The target was a MerR-family DNA-binding transcriptional regulator from Cytophagales, or possibly one domain of it. Its site, addressed here by a nanobody, was a largely helical surface with hydrophobic side chains among polar and charged ones. All structures and outcomes below were computed rather than measured, and real binding may differ.

Target sequence: MVKEDNDIEKKYYSIGEVAQIFDVAPSLIRFWESHFEVIKPRKTKNGTRQYTKEDIDNLNTIYFLVKKKGYTLQGAKEVLQKKQQIADNTVQIINTLEKVKAFLEELKSKLK

Starting nanobody: QVQLQESGGGLVQAGGSLRLSCAASERISSTYSMGWFRQGPGKEREFAAAINLLIGMEYYADSVKGRFTISRDNDKNTVYLQMNSLKPDDTAVYYCAALNSPSARAARLIEQYSYWGQGTQVTVSS

Co-folded model of the target and the binder:
């Protein structure tokens, strides 16, 4: 039986909870949301923001770069873009290597 | 109820290392952070380190920063405190605790923690 995923507290977090996690004002969370495209909370019918774990992880990266390392907003944007590009490139490299491996194994099977 | 059990305490010479473990008896679905507090002879219990279980953010008292490292093992419901470069002043009973608040400020505050272990003695000889 696949275990219930109760070790993850919940699927969505309010802006107040997110602000408390980082010890910042909710207005700063909204400001980062407006400047970083990766932060995409859903909004309820009443306009209440719902942050996912992914949103919080991205906010954590922004917090670290800006508040702990002193990066500008533009600098942090560049770091986030490079992290995404590296992840995308790694997947493409793995896929290409798997294709090369498959081709070489086919070639090998034709030799006697 | 969450029950917390510390282990790994003992006697060690100054400059040595110890690793404390804190095992939770059940799921801690309402817990945002786990922390370590310590109480030296004749002193009040004080904050040492904590970790946010959601994002892995770590908090340290100034007196232990750079020497202690807190970590967790997702598969075992266990939090660890690696204590390096130990000093006689680190002698204390070390307590594991669990926090139900998302607040980073609350993670450092003894009065905010709801669940406590029984403690494990660490003695650092000169």
């Amino acid at each position: 039986m696949v275990k219930e995923d109760n070790d993850i507290e919940k699927k969505y977090y309010s802006i107040g909870e997110v602000a408390q996690i980082f010890d910042v004002a909710p207005s700063l969370i909204r400001f980062w949301e407006s400047h970083f495209e990766v932060i995409k909370p859903r909004k309820t019918k009443n306009g209440t923001r719902q942050y996912t774990k992914e949103d919080i992880d991205n906010l954590n990266t922004i917090y670290f770069l800006v508040k702990k390392k002193g990066y500008t907003l533009q600098g942090a944007k560049e770091v986030l873009q490079k992290k995404q590009q590296i992840a995308d490139n790694t997947v493409q490299i793995i896929n290409t290597l798997e294709k090369v491996k498959a081709f070489l194994e086919e070639l090998k099977s034709k030799l006697k | 109820q969450v029950q917390l059990q510390e282990s790994g305490g003992g006697l060690v010479q100054a400059g040595g290392s110890l690793r404390l473990s804190c095992a939770a008896s059940e799921r801690i679905s309402s817990t945002y952070s786990m922390g370590w507090f310590r109480q030296g002879p004749g002193k009040e219990r004080e904050f040492a380190a904590a970790i946010n279980l959601l994002i892995g953010m770590e908090y340290y008292a100034d007196s232990v920063k750079g020497r202690f490292t807190i970590s967790r093992d997702n598969d075992k419901n266990t939090v660890y405190l690696q204590m390096n470069s130990l000093k006689p002043d680190d002698t204390a009973v070390y307590y594991c605790a669990a926090l139900n608040s998302p607040s980073a400020r609350a993670a450092r505050l003894i009065e905010q923690y709801s669940y406590w272990g029984q403690g494990t003695q660490v003695t650092v000889s000169s």

With each chain numbered sequentially, the starting interface rested on two binder loops. In CDR2, Leu54 lay against target Tyr13, Lys53 and Ile56, with a backbone hydrogen bond to Lys53; Ile55 met target Ile21, Phe22 and Asn60; and Met57 touched target Phe22 and Tyr63. In CDR3, Pro102 rested on target Gln20 and Ile21, Ala104 formed a backbone-to-backbone hydrogen bond with target Gln20, and Arg105 made a salt bridge with target Asp23. Each design was built on and compared with the best so far, called the reference.

The first design, with valine in place of Ser29 in CDR1, left predicted binding about the same. Neither residue held a steady contact with the target, and the starting nanobody remained the reference.

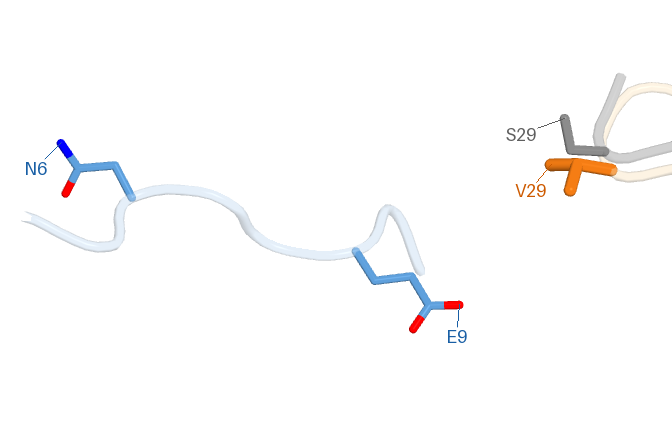
Valine (orange) in place of Ser29 (gray), with target Asn6 and Glu9 (blue). Throughout, dashed lines are the polar contacts of just the one model drawn; a bond that most other predictions lack is treated as absent in the text.

Lysine in place of Arg27, together with leucine in place of Ser30, had a neutral predicted effect. Both CDR1 positions lacked a stable partner before and after, and neither replacement was kept.

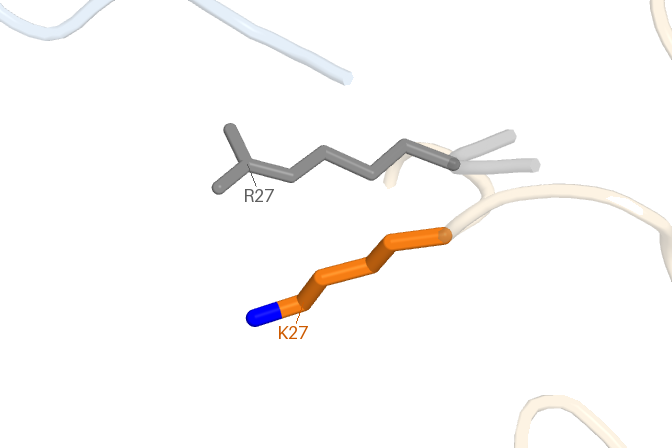
Lysine in place of Arg27, with the old binder laid onto the new pose.

Arginine in place of Ser29 and leucine in place of Ala104 gave a large predicted loss. The nanobody could no longer be placed reliably, so its new contacts were unknown. Leucine may have crowded the backbone bond to target Gln20, but the arginine could also have contributed.

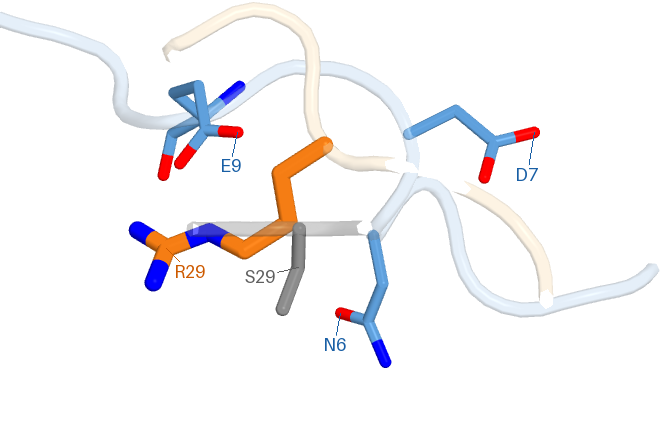
Arginine in place of Ser29, laid onto the earlier pose, with target Asn6, Asp7 and Glu9.

With tyrosine in place of Ile28 and arginine in place of Thr31, the modelled interaction was essentially unchanged. Neither original CDR1 residue had engaged the target. The tyrosine found no partner, the arginine only grazed target Asn6, and the reference stood.

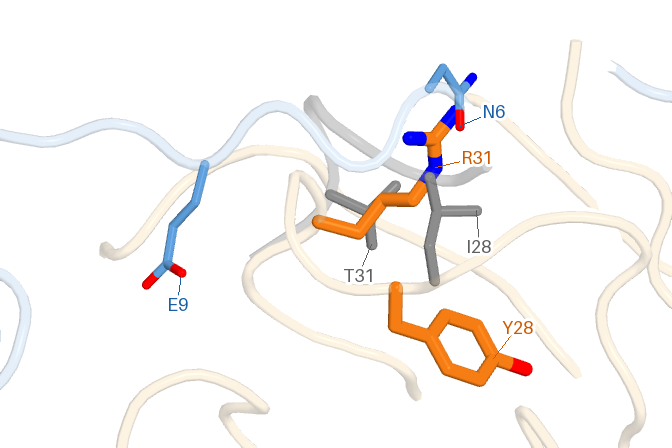
Tyrosine in place of Ile28 and arginine in place of Thr31, with target Asn6 and Glu9.

A design carrying tyrosine in place of Arg27 was predicted to bind about as well as the reference. The ring, like the arginine, made no lasting contact. A hydrogen bond appeared between binder Tyr32 and target Glu17 without evident benefit, and the design was set aside.

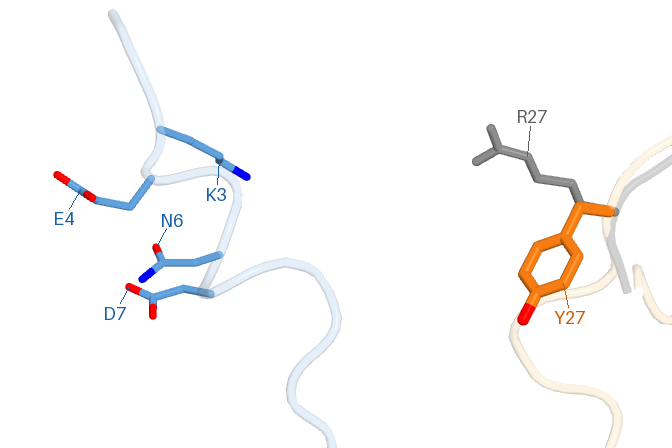
Tyrosine in place of Arg27, with target Lys3, Glu4, Asn6 and Asp7.

Lysine in place of Ile28 and serine in place of Ile55 made a poorer predicted binder. In CDR2, the serine still touched target Phe22 and made a backbone hydrogen bond to Asn60, but lacked isoleucine's contact with target Ile21. Position 28, previously free, now brushed target Asn6 and Asp7, while binder Ser29 met target Glu9 and binder Tyr32 bonded to target Glu17. Lost hydrophobic packing plausibly outweighed these additions, although neither replacement was tested alone.

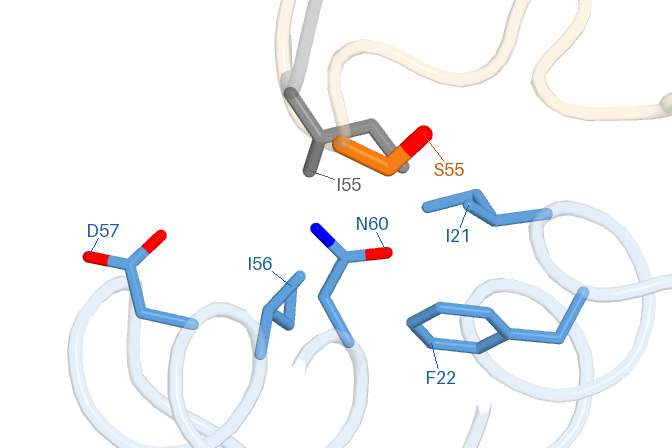
Serine in place of Ile55, with target Ile21, Phe22 and Asn60.

Histidine in place of Ser29 brought neither a predicted gain nor a loss. Where serine had no steady contact, the ring merely skimmed target Asp7 and Ile8, and it was not retained.

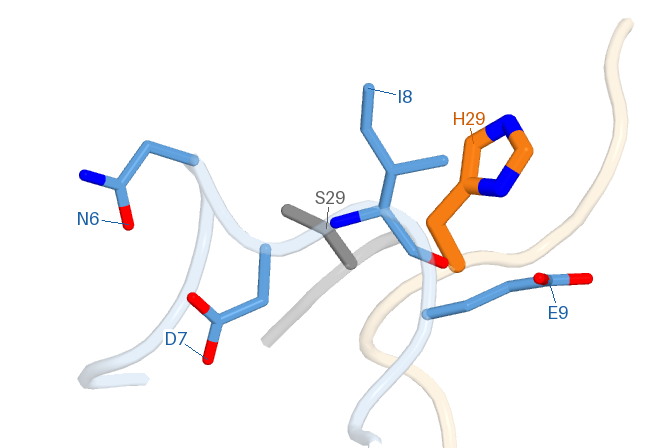
Histidine in place of Ser29, with target Asp7 and Ile8.

For arginine in place of Ile55, the predicted effect was strongly negative. Isoleucine had fitted against target Ile21, Phe22 and Asn60, whereas this design had no dependable pose. A long, charged side chain probably suited that mostly nonpolar patch badly, consistent with the earlier result for polar serine.

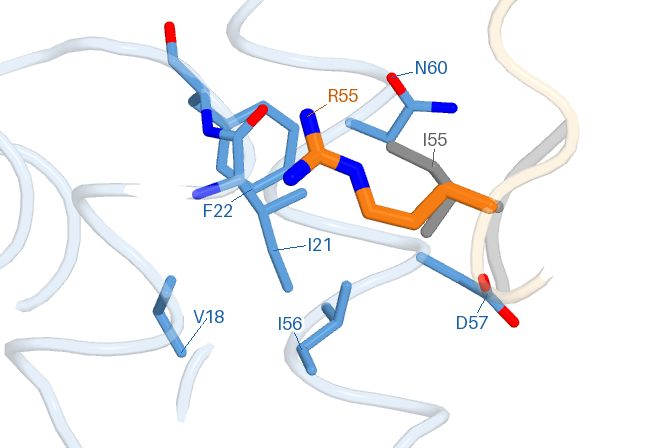
Arginine in place of Ile55, laid onto the earlier pose, with target Ile21, Phe22 and Asn60.

Methionine in place of Arg27 made no appreciable difference to predicted binding. Position 27 again stayed out of the interface, and although binder Pro102 gained a contact with target Glu17, the reference was unchanged.

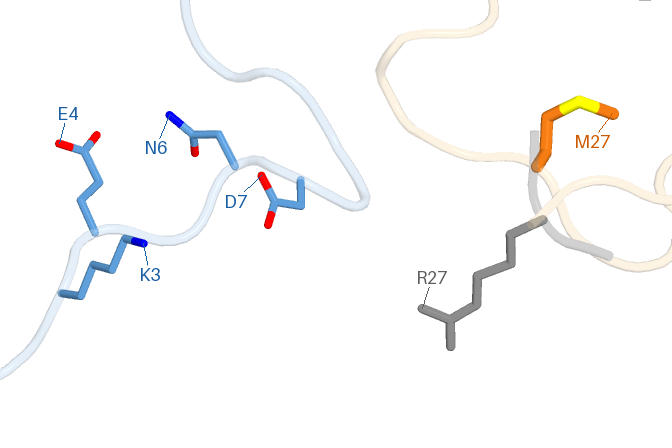
Methionine in place of Arg27, with target Lys3, Glu4, Asn6 and Asp7.

With glycine in place of Ser29, the modelled interaction held level. Removing the side chain cost no steady contact and left only a faint touch on target Asp7 and Ile8. Serine was kept.

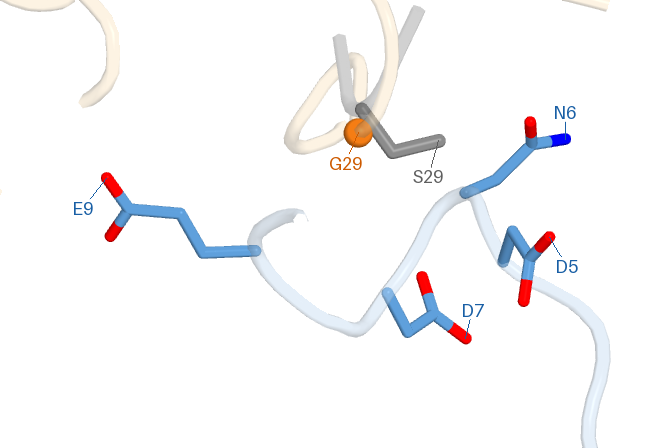
Glycine in place of Ser29, with target Asn6, Asp7 and Glu9.

Isoleucine in place of Leu54 in CDR2 yielded a comparable predicted binder. It preserved the packing against target Tyr13, Lys53 and Ile56 and added Ile21, but lost the backbone bond to Lys53. Binder Met57 left target Phe22, binder Tyr32 and Pro102 reached target Glu17, and Pro102 gained a backbone contact with target Ile21. These exchanges apparently balanced, suggesting that either aliphatic isomer fitted, and leucine stayed.

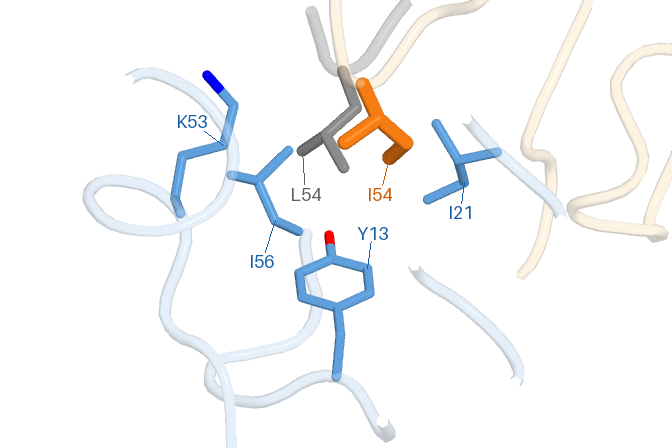
Isoleucine in place of Leu54, with target Tyr13, Ile21, Lys53 and Ile56.

The design with tryptophan in place of Arg27 and histidine in place of Ala104 was predicted to bind far worse. No trustworthy arrangement of the complex emerged. Position 27 had made no steady contact and had tolerated other residues, so suspicion fell again on bulk at 104, where the backbone had bonded to target Gln20. The tryptophan could not be excluded, however.

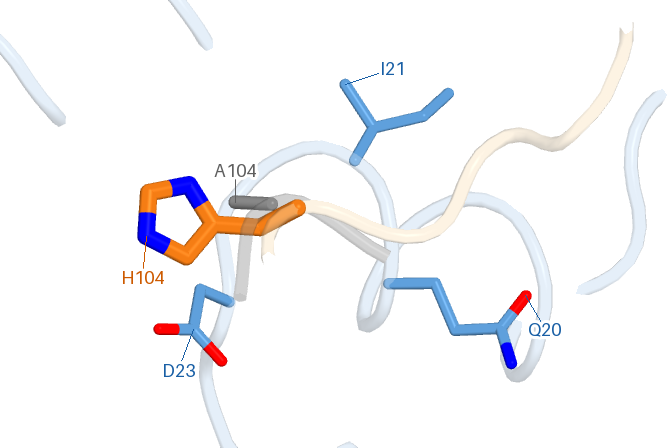
Histidine in place of Ala104, with target Gln20, Ile21 and Asp23.

Serine in place of both Thr31 and Pro102 produced a predicted gain, and this design became the reference. Position 31 still had no steady contact, while Ser102 in CDR3 kept proline's packing against target Ile21 but not Gln20. The pose shifted, and binder Ser30 formed a hydrogen bond to target Glu9. Removing proline's backbone constraint may have let the nanobody settle differently, though the two replacements were not separated.

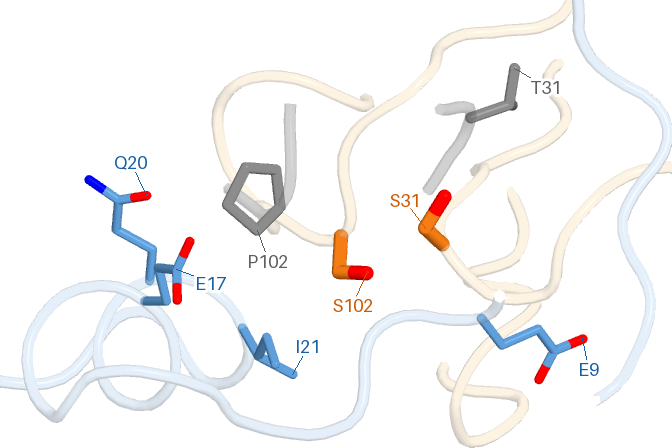
Serine in place of Thr31 and Pro102, with target Glu9, Glu17, Gln20 and Ile21.

On this background, proline in place of Ser103 caused a large predicted loss. The serine had only lightly touched target Gln20 and Ile21, yet the new design could not be positioned with confidence. Proline restricts the backbone and may have distorted CDR3 next to the hydrogen bond made by Ala104.

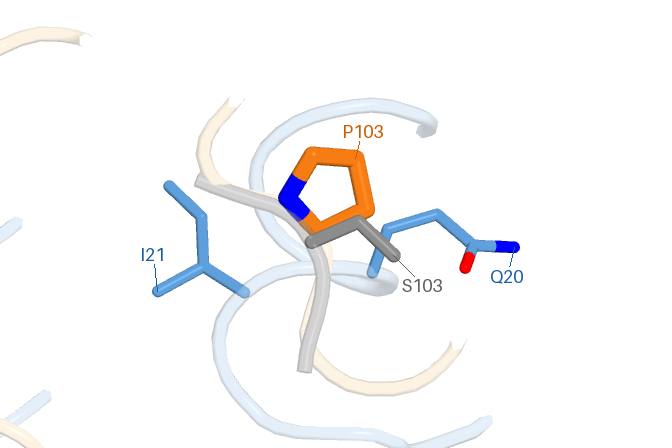
Proline in place of Ser103, with target Gln20 and Ile21.

With threonine in place of Ser103, the modelled interaction got weaker. Threonine packed against target Gln20, which serine had only brushed, and the pose moved. Binder Tyr59 bonded to the backbone of target Ile21 and binder Ala104 met target Asp23, but binder Arg105 lost its salt bridge to Asp23 and binder Leu54 its backbone bond to target Lys53. The branched side chain may have displaced more useful contacts than it created, and serine was retained.

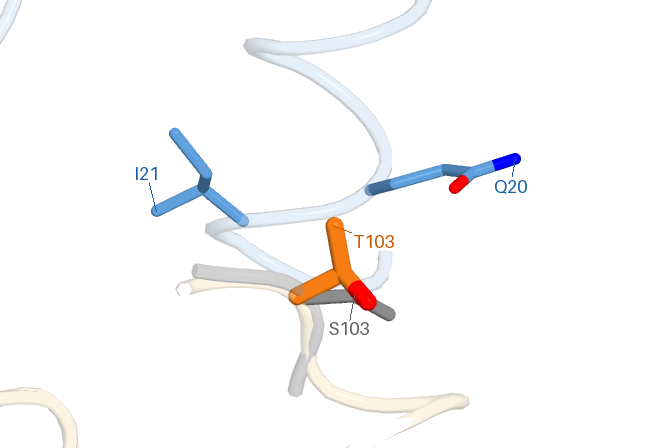
Threonine in place of Ser103, with target Gln20 and Ile21.

Valine in place of Ser29, now alongside Ser31 and Ser102, made a better predicted binder and was carried forward. Unlike serine, it packed against Asp7 and Glu9 in the target's N-terminal loop. As the pose shifted, binder Ser30 added a backbone hydrogen bond to target Glu9 and binder Ser31 met target Lys10, although binder Leu54 lost its backbone bond to target Lys53. The same replacement had been neutral at the start, so the intervening serines had probably brought CDR1 within reach of this loop.

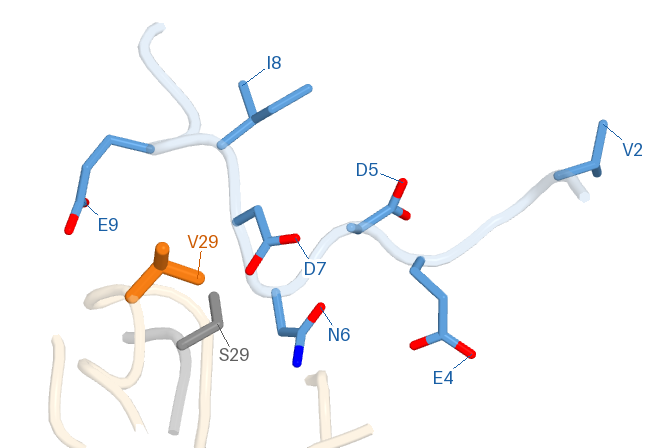
Valine in place of Ser29, with target Asp7, Ile8 and Glu9.

Threonine in place of Glu26 in CDR1 left predicted binding level with the new reference. It removed a negative charge near target Asp7 but formed no steady contact itself. That repulsion was presumably minor, and glutamate stayed.

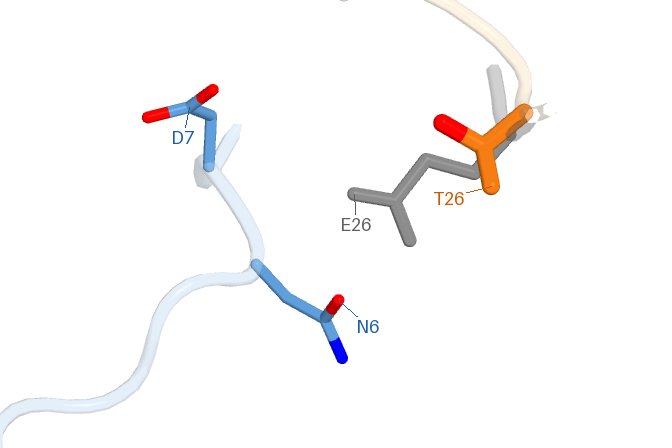
Threonine in place of Glu26, with target Asn6 and Asp7.

The best design overall carried valine in place of Ser29 and serine in place of Thr31 and Pro102. It was a far better predicted binder than the starting nanobody, with an interface modelled at moderate confidence.

Final nanobody: QVQLQESGGGLVQAGGSLRLSCAASERIVSSYSMGWFRQGPGKEREFAAAINLLIGMEYYADSVKGRFTISRDNDKNTVYLQMNSLKPDDTAVYYCAALNSSSARAARLIEQYSYWGQGTQVTVSS

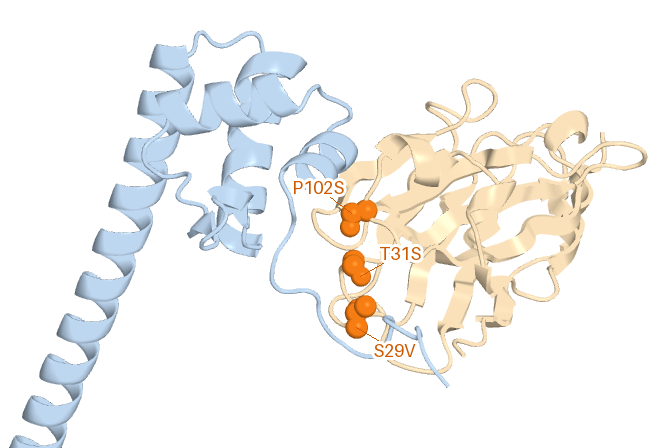
The final complex, with the target pale blue, the binder pale orange and side chains differing from the start as orange spheres.

Taken together, the predictions favored a hydrophobic CDR2: leucine or isoleucine at 54 against target Tyr13 and Ile56, Ile55 against target Ile21 and Phe22, and Met57 against target Phe22 and Tyr63. In CDR3 they favored small residues at 102 to 104, preserving the backbone bond to target Gln20, with Arg105 paired to target Asp23, although Met57 and Arg105 were never varied. Once Ser31 and Ser102 were present, CDR1 extended the interface, with compact, nonpolar Val29, hydrogen-bonding Ser30 and small Ser31 meeting target Asp7, Glu9 and Lys10. Replacements at binder positions 26 to 28 offered no predicted gain. The predictions argued against charge, and probably a small polar residue, at 55, against proline or threonine at 103, and, less certainly, against bulk at 104.